# Reading an antibody interface with a KTSC domain protein

The target is a KTSC domain-containing protein from Pseudomonadota: MDRYKNLSGQSNVVAYELAQGSISVEFASGTYRTYVYDSNRPGPVMVAELQRLAVAGRGLNSYISSVVKSNFSRKY

The starting binder is an antibody Fv: VH: QITLKESGPTLVKPTQTLTLTCTFSGFSPDDSGVVMSWIRQPPGKALEWLASILASGLELYNPSLKSRLTVTKDTSKNQVVLTMTNMDPVDTATYYCARVYTNNLDYWGQGTLVTVSS VL: DIQMTQSPSSLSTSVGDRVTITCRASQDISNGLAWYQQKPGKAPKLLIYDASTLQSGVASRFSGSGSGTDFTFTISSLQPEDVATYFCQQYYTLPFTFGQGTKLEIK

This is the structural model for those sequences.
């Protein structure tokens, strides 16, 4: 996993892992720590935006909470 | 109250550049989660996805046409613009703009027929 | 690119009949498939997404099933207002690709 830059300093996201057509996102707290987003849920367009935001280091958690919401493929 | 409408030339000569504008109302192209898309349908053939632009400004293109396509948005005018270079008679089609929300094309424009002919 | 092969290309049947349209993907697309209705001169309308989930406000006589490569769209009892072209779309992989459509008519 790659470290999320957390440029805002306010994000609960700590790390991510990019793959073709998917991204795994690790959160600092909660019952589940890792959420997988892929071509099935939420689909390739949202995955592309999630990947862009993860690399940018800003806005990833906000996009998840406001747009993607519970539309993930797996959680751990 | 959501509406989309395509506008632009209906006749284009081969090699010319096509510019189409989608004007919409009832939402902003910058609203969280909004994606605006361009799709075309040649007469008697299947629909073909061309390009999309996200609220963030991320642009996605059909790889087979990427070198010829540019999609941009103008939030102040509630518009999205498609530019397609080097038009050919095989590009004759009805061109649609559509909104994606929740992964699906939930609102479509009426479409505009563009004929490419000498 | 994933090719979507739709059959039949046209269908003529009677009010009250069951209608079945199929769509086959050239690769596994899981459940990333939608069905659209397009009436002449009108914009397409989303009916079903995720292969089997009915879009809000869509009549319950419409249904979808399938997963992987083989998908089916059904109208349980055809109504006069269902005259349209129906087409599938995969959104599992970019580029998005569409079936060629099935024109549905009433005898």
């Amino acid at each position: 996993m790659d470290r999320y830059k957390n440029l805002s300093g306010q994000s609960n996201v700590v790390a991510y892992e990019l793959a073709q057509g998917s991204i795994s996102v690790e959160f600092a707290s909660g019952t589940y720590r890792t959420y997988v987003y892929d071509s099935n849920r939420p689909g390739p367009v949202m995955v592309a935006e999630l990947q862009r935001l993860a690399v940018a280091g800003r806005g990833l958690n906000s996009y998840i909470s406001s747009v993607v919401k519970s539309n993930f493929s797996r959680k751990y | 109250q959501i509406t989309l409408k395509e506008s632009g030339p209906t006749l284009v000569k081969p090699t010319q550049t096509l510019t189409l504008t989608c004007t919409f109302s009832g939402f902003s192209p910058d609203d969280s989660g909004v994606v605006m898309s361009w799709i075309r349908q040649p007469p008697g053939k299947a629909l073909e996805w061309l390009a999309s632009i996200l609220a963030s400004g991320l642009e996605l293109y059909n790889p087979s046409l990427k070198s010829r396509l540019t999609v941009t948005k103008d939030t102040s005018k509630n518009q999205v613009v498609l530019t397609m270079t080097n038009m050919d008679p095989v590009d004759t089609a009805t061109y649609y703009c559509a909104r994606v929300y929740t992964n699906n094309l939930d609102y479509w424009g009426q479409g505009t027929l563009v004929t490419v002919s000498s | 690119d994933i090719q979507m092969t739709q059959s039949p290309s046209s269908l003529s049947t009677s009010v009250g009949d069951r209608v079945t349209i199929t769509c086959r993907a050239s690769q596994d697309i899981s459940n990333g498939l939608a069905w659209y209705q397009q009436k002449p001169g009108k914009a397409p309308k989303l009916l079903i997404y995720d292969a089997s989930t009915l879009q809000s406000g869509v009549a319950s006589r419409f249904s979808g099933s399938g997963s992987g490569t083989d998908f089916t769209f059904t109208i349980s009892s055809l109504q006069p207002e269902d005259v349209a072209t129906y087409f599938c779309q995969q959104y599992y992989t970019l580029p998005f690709t569409f079936g060629q459509g099935t024109k549905l008519e009433i005898k």

Binder residues carry the prefix VH or VL, and numbering runs sequentially along each chain. The site is largely helical and includes target Pro44, Val45, Ala48, Glu49, Arg52 and Val67, with loop residues Ser39, Asn40 and Pro42 alongside. At the start, VH Val35, VH Leu54, VH Leu60 and VL Phe96 gather around target Val45.

All structures and outcomes here are computed predictions, and none has been checked by experiment. Each mutant is built from and compared with the current lead, the best design so far.

## 1. VH p.Ser56His

What happens when histidine replaces this CDR-H2 serine? The mutation is expected to reduce affinity sharply. VH Ser56 hydrogen-bonds to target Glu49, whereas the mutant cannot be placed reliably on the target. A ring may be too bulky for a spot that suits a short hydroxyl side chain.

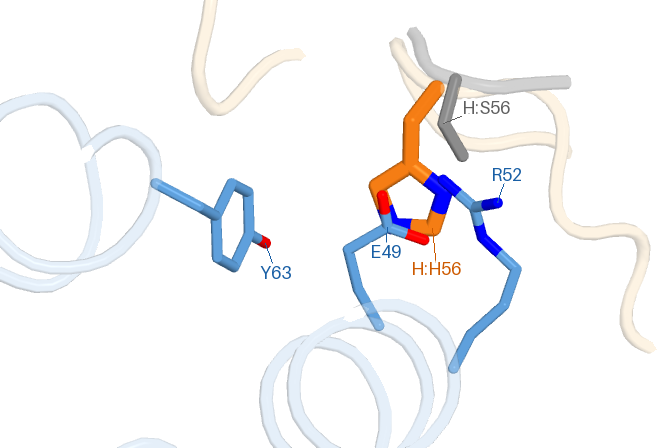
VH p.Ser56His laid onto the earlier pose near target Glu49, Arg52 and Tyr63, with the old side chain gray, the new one orange and target residues blue. These views use one predicted model apiece and draw its polar contacts as dashes; only those that persist from model to model count as bonds in the text.

## 2. VL p.Asn31Ser

Does a smaller polar residue matter here in CDR-L1? The change is predicted to be neutral and is not kept. Asparagine and serine both just graze target Asn40, so there seems little to gain or lose.

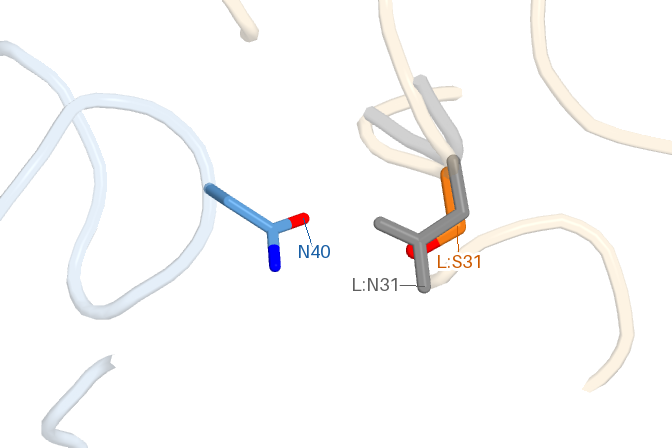
VL p.Asn31Ser beside target Asn40.

## 3. VH p.Val35Ser

How does serine fare in place of this CDR-H1 valine? It ranks lower. VH Val35 rests against target Val45, and the serine mutant has no dependable modelled position. A smaller, polar side chain probably makes a poorer partner for the target's methyl groups.

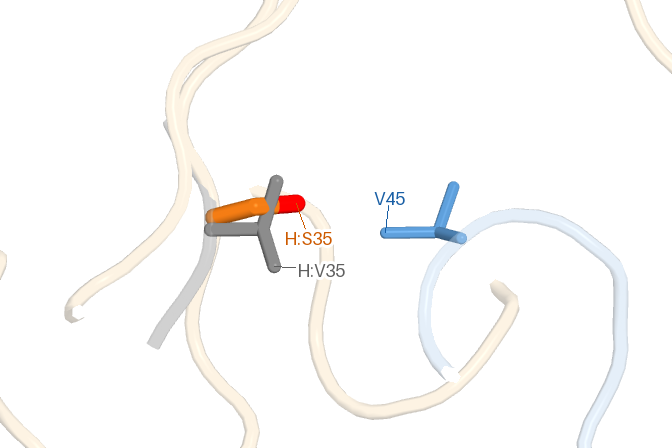
VH p.Val35Ser beside target Val45.

## 4. VL p.Asn31Gln

What if the CDR-L1 amide side chain grows by one carbon? Predicted affinity is about the same, and the starting design remains the current lead. The faint touch on target Asn40 gives way to no consistent contact. Together with the serine mutant, this suggests that VL position 31 contributes little.

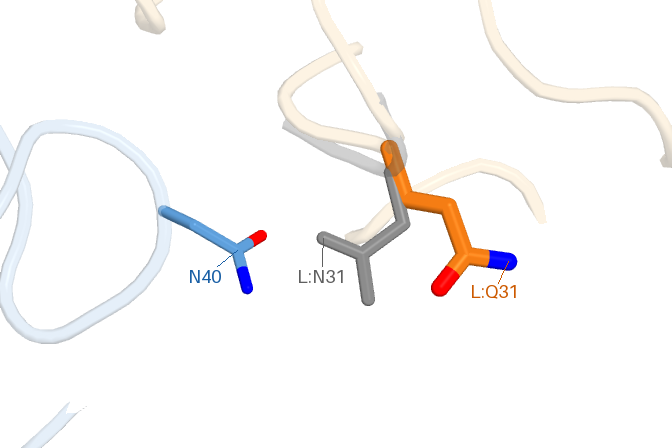
VL p.Asn31Gln near target Asn40.

## 5. VH p.Ser32Pro

What does proline do at this point in CDR-H1? It is expected to enhance affinity greatly, and the mutant becomes the current lead. Serine skims target Ser66 and Val67, while proline skims only Val67, so contacts do not explain the gain. Proline restricts backbone rotation and may hold the loop in a favorable shape.

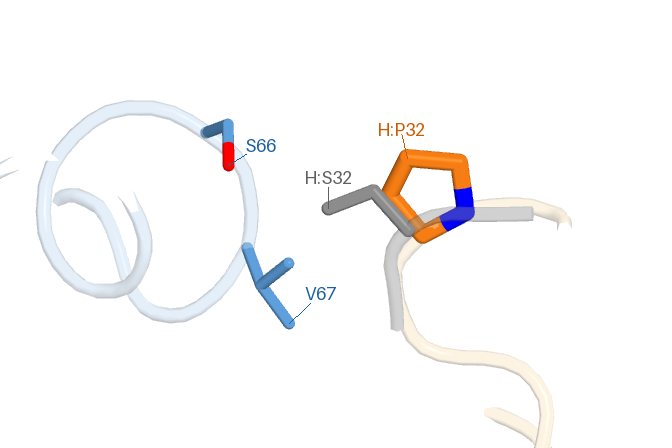
VH p.Ser32Pro with target Ser66 and Val67.

## 6. VH p.Leu58Gln

How does glutamine compare with this CDR-H2 leucine? It is predicted to be strongly deleterious. VH Leu58 lies against target Ala48 and Arg52, and the mutant yields no trustworthy bound arrangement. Alanine's methyl group and arginine's hydrocarbon stem offer a nonpolar surface, which plausibly suits leucine better than an amide.

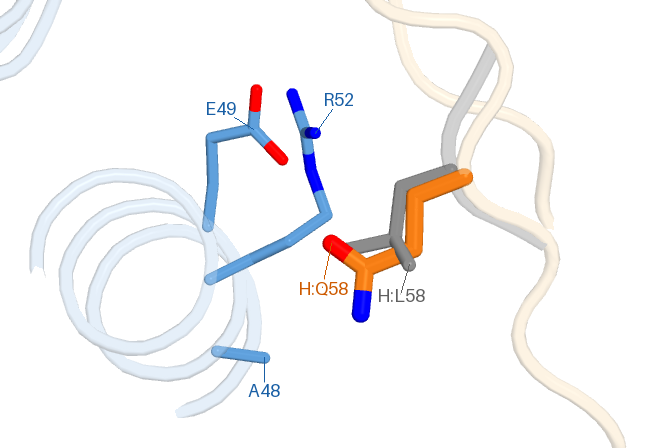
VH p.Leu58Gln with target Ala48, Glu49 and Arg52.

## 7. VH p.Asn103Leu

What follows from trading a CDR-H3 asparagine for leucine? The mutant ranks far lower. VH Asn103 hydrogen-bonds to the backbone of target Pro42; with leucine, the binder's placement becomes uncertain. Leucine is similar in size but has no side-chain hydrogen-bond donor, which likely accounts for the drop.

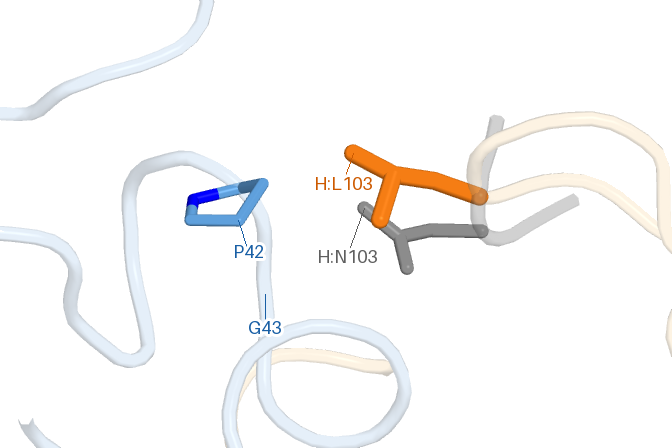
VH p.Asn103Leu beside target Pro42 and Gly43.

## 8. VH p.Pro32Ala and VH p.Leu58Asp

How do alanine in CDR-H1 and aspartate in CDR-H2 fare together? The pair is expected to hurt badly. In the current lead, VH Pro32 brushes target Val67 and VH Leu58 covers target Ala48 and Arg52, but the mutant's contacts cannot be assigned with confidence. Alanine may loosen the loop, and aspartate brings negative charge near target Glu49. Their effects cannot be separated here.

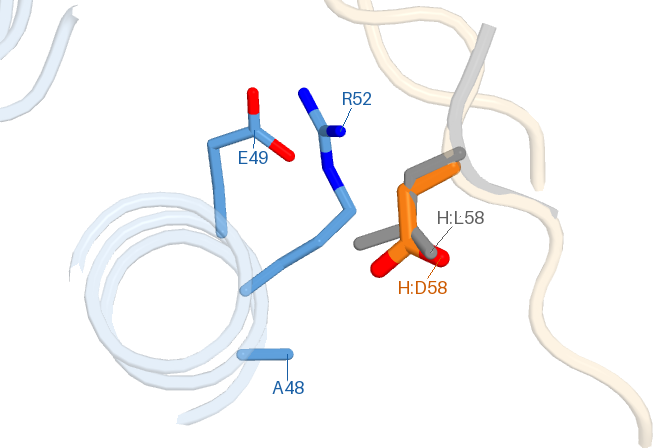
VH p.Leu58Asp laid onto the earlier pose, with target Ala48, Glu49 and Arg52.

## 9. VH p.Val100Leu

Does one more carbon matter at this CDR-H3 position? The mutation is predicted to be beneficial and joins VH Pro32 in the current lead. Valine has no stable contact with the target, whereas leucine packs against target Val45, probably thanks to its longer reach. The gain comes even though VH Val35 loses its contact with target Val45 and the VL Tyr92 backbone loses its hydrogen bond to target Ser39.

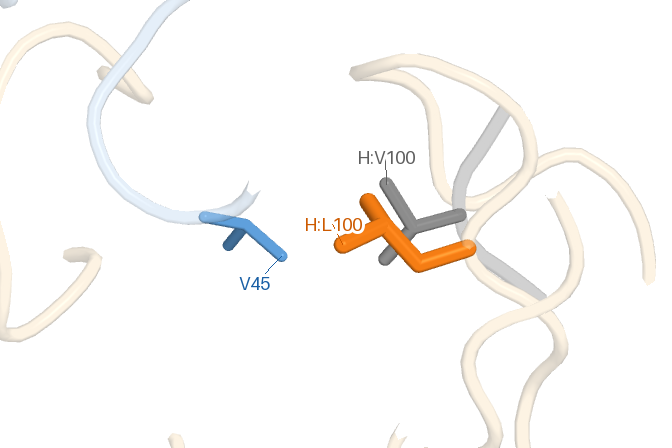
VH p.Val100Leu beside target Val45.

## 10. VH p.Glu59Gln and VL p.Gly32Lys

What comes of removing a negative charge in CDR-H2 and adding a positive one in CDR-L1? The mutant ranks higher, and both mutations enter the current lead. VH residue 59 makes no lasting target contact in either form. Unlike the glycine, VL Lys32 lies against target Asn40 and hydrogen-bonds to its backbone. Elsewhere, VH Val35 regains target Val45, while VH Thr102 loses its packing with target Met46. Lysine's long reach and amino group offer a plausible explanation, but neither mutation is tested alone, so the credit belongs to the pair.

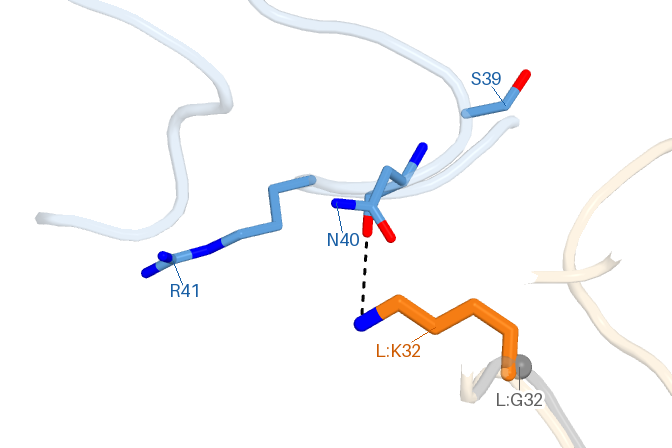
VL p.Gly32Lys with target Ser39, Asn40 and Arg41.

## 11. VH p.Leu54Val and VH p.Leu60Met

What if two CDR-H2 leucines become other hydrophobic residues? Affinity is expected to fall steeply. VH Leu54 sits against target Val45 and Glu49, which valine scarcely reaches. Methionine preserves the contact of VH position 60 with target Val45, but VH Pro32 loses the packing against target Val67 that it acquired in mutant 9. The shorter residue at VH position 54 may leave a gap, though methionine could share the blame.

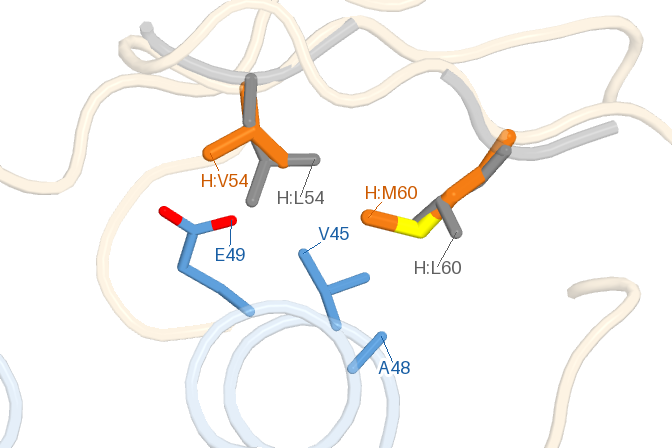
VH p.Leu54Val and VH p.Leu60Met with target Val45, Ala48 and Glu49.

## 12. VL p.Tyr92His

How does a smaller aromatic ring fare in CDR-L3? It ranks about level with the current lead and is not adopted. Both rings lean on target Ser39 and Asn40. Histidine adds a hydrogen bond to target Asn40 while VL Ser30 loses its own, so the two changes may cancel.

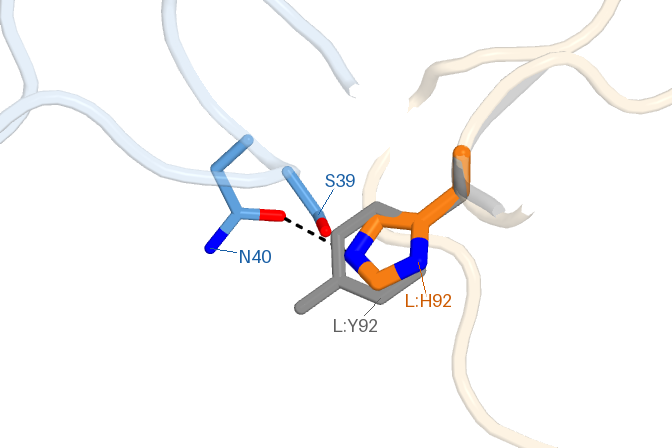
VL p.Tyr92His beside target Ser39 and Asn40.

## 13. VH p.Pro32Tyr and VH p.Ser56Asn

What is the effect of enlarging one residue each in CDR-H1 and CDR-H2? The combination is predicted to be highly deleterious. Tyrosine keeps proline's contact with target Val67. VH Ser56 by now hydrogen-bonds to both target Glu49 and Arg52, but asparagine bonds only to Glu49. VH Val35 and VH Leu100 also lose target Val45, and VH Leu58 loses target Ala48. Added bulk or an altered loop may disturb the wider fit, with either mutation potentially responsible.

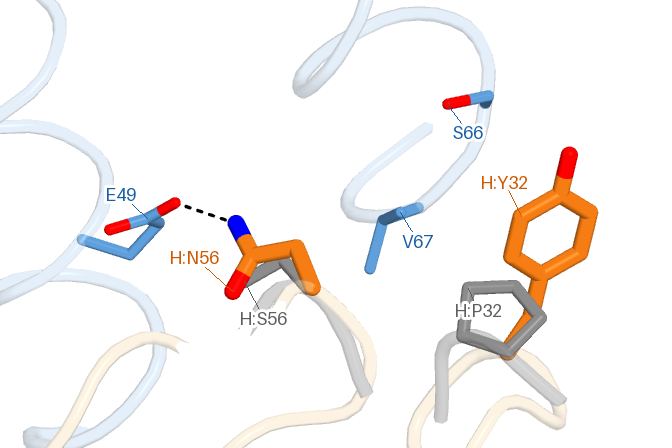
VH p.Pro32Tyr and VH p.Ser56Asn with target Glu49, Ser66 and Val67, the old binder laid onto the new pose.

## 14. VH p.Leu58Gln

How does this CDR-H2 glutamine behave now that the current lead has changed? It is expected to reduce affinity, though less severely than in mutant 6. Leucine here spans target Ala48, Glu49 and Arg52, while glutamine retains only Arg52. Packing is also lost between VH Pro32 and target Val67, and between VH Val35 and target Val45. Every replacement tried at VH position 58 is consistent with a preference for a nonpolar side chain.

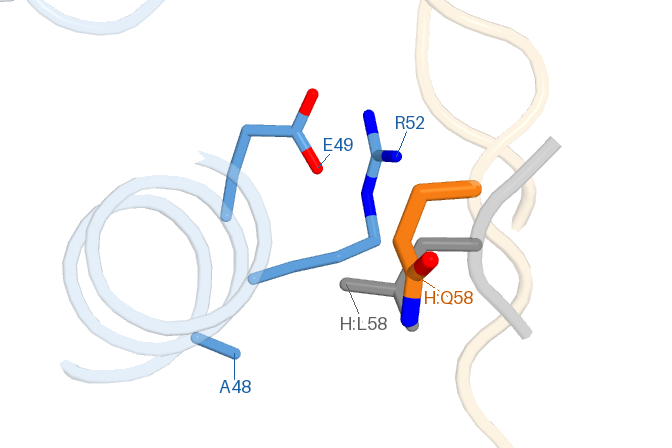
VH p.Leu58Gln near target Ala48, Glu49 and Arg52.

## 15. VL p.Tyr91Asn

What happens when a CDR-L3 tyrosine shrinks to asparagine? The mutation is predicted to be neutral, leaving the current lead in place. Either residue makes only glancing contact with target Pro44, so the ring appears dispensable at the interface. VH Leu58 loses its contact with target Glu49 at no evident cost.

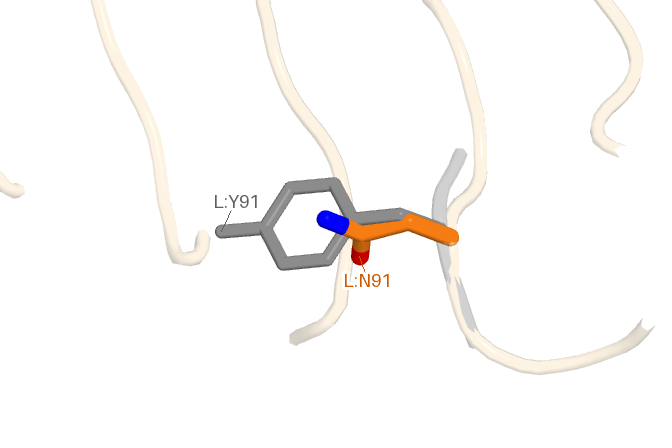
VL p.Tyr91Asn, with no target residue close enough to be drawn.

## 16. VH p.Leu100Lys

How does lysine compare with the CDR-H3 leucine? It is expected to hurt substantially. Leucine's packing against target Val45 is replaced by no persistent contact. VH Asn103 also loses its hydrogen bond to the target Pro42 backbone, and VH Pro32 its packing with target Val67. Burying a charge is costly, so this position seems to need both the reach that valine lacks and a nonpolar tip.

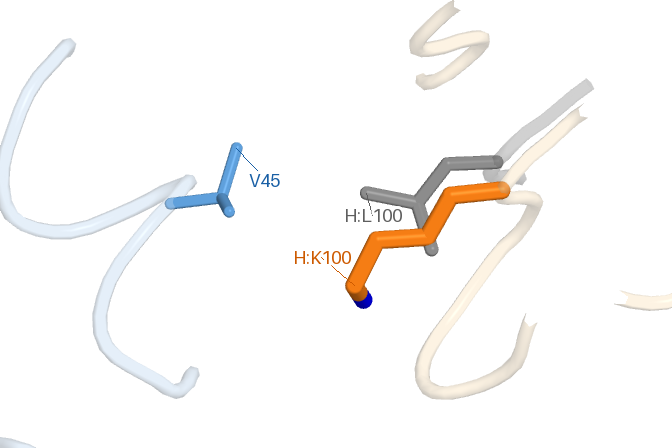
VH p.Leu100Lys near target Val45.

## 17. VH p.Leu54Trp

What does a large aromatic residue do here in CDR-H2? The mutant ranks much lower. Tryptophan keeps leucine's contacts with target Val45 and Glu49 and adds a hydrogen bond to the Val45 backbone. However, VH Val35 and VH Leu60 lose target Val45, and VH Leu58 loses target Glu49. The indole probably crowds out its neighbors, costing more than the new bond repays.

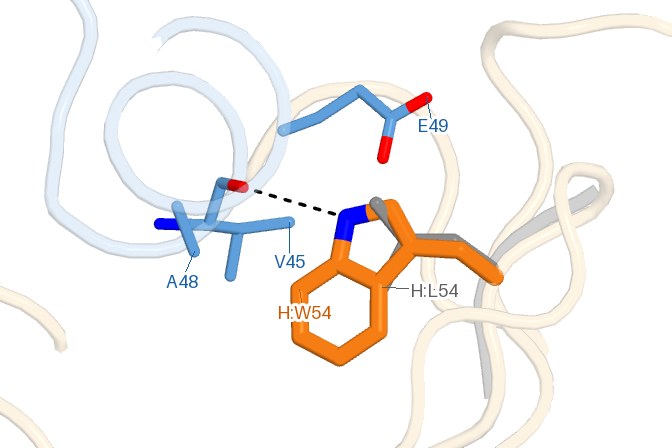
VH p.Leu54Trp with target Val45, Ala48 and Glu49.

## 18. VH p.Leu54His

How does histidine fare at the same position? A large loss of affinity is predicted. Where leucine meets target Val45 and Glu49, histidine holds no consistent contact, and the binder shifts on the target. Taken with the valine and tryptophan mutants, this suggests a space closely matched to leucine's size and nonpolar character.

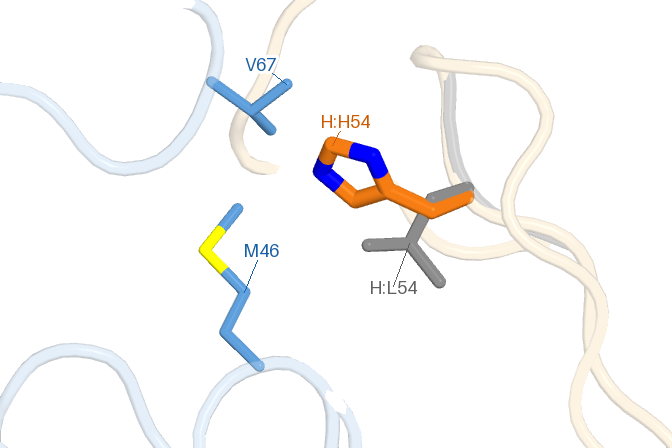
VH p.Leu54His with target Met46 and Val67, the old binder laid onto the new pose.

## What the target wants from a binder

The best design overall is mutant 10, carrying VH p.Ser32Pro, VH p.Glu59Gln, VH p.Val100Leu and VL p.Gly32Lys. It ranks far higher than the start, and its interface is predicted with confidence.

Its sequence is: VH: QITLKESGPTLVKPTQTLTLTCTFSGFSPDDPGVVMSWIRQPPGKALEWLASILASGLQLYNPSLKSRLTVTKDTSKNQVVLTMTNMDPVDTATYYCARLYTNNLDYWGQGTLVTVSS VL: DIQMTQSPSSLSTSVGDRVTITCRASQDISNKLAWYQQKPGKAPKLLIYDASTLQSGVASRFSGSGSGTDFTFTISSLQPEDVATYFCQQYYTLPFTFGQGTKLEIK

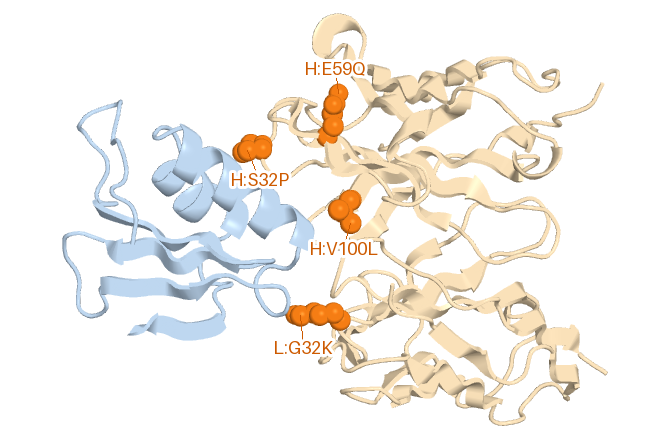
The whole final complex, with the target pale blue, the binder pale orange and side chains that differ from the start as orange spheres.

The predictions favor a fitted hydrophobic cup around target Val45, formed by VH Val35, VH Leu54, VH Leu60, VH Leu100 and VL Phe96. VL Leu94 extends this surface to target Pro44, and VH Leu58 to target Ala48, Glu49 and Arg52. Leucine is the preferred residue among those tried at VH positions 54, 58 and 100.

Around the cup, they favor compact hydrogen-bonding side chains: VH Ser56 for target Glu49 and Arg52, and VH Asn103 for the target Pro42 backbone. Proline is favored at VH position 32, next to target Val67. VL Ser30, VL Lys32 and VL Tyr92 meet the target loop at Asn40, with the lysine supported only in combination with VH Gln59. VL positions 31, 91 and 92 tolerate the replacements tried.

The predictions argue against polar or charged residues in the hydrophobic patch, larger residues at VH position 56, removal of the donor at VH position 103, and rings or probably shorter side chains at VH position 54. They favor keeping the packing around target Val45 over adding a hydrogen bond at its expense.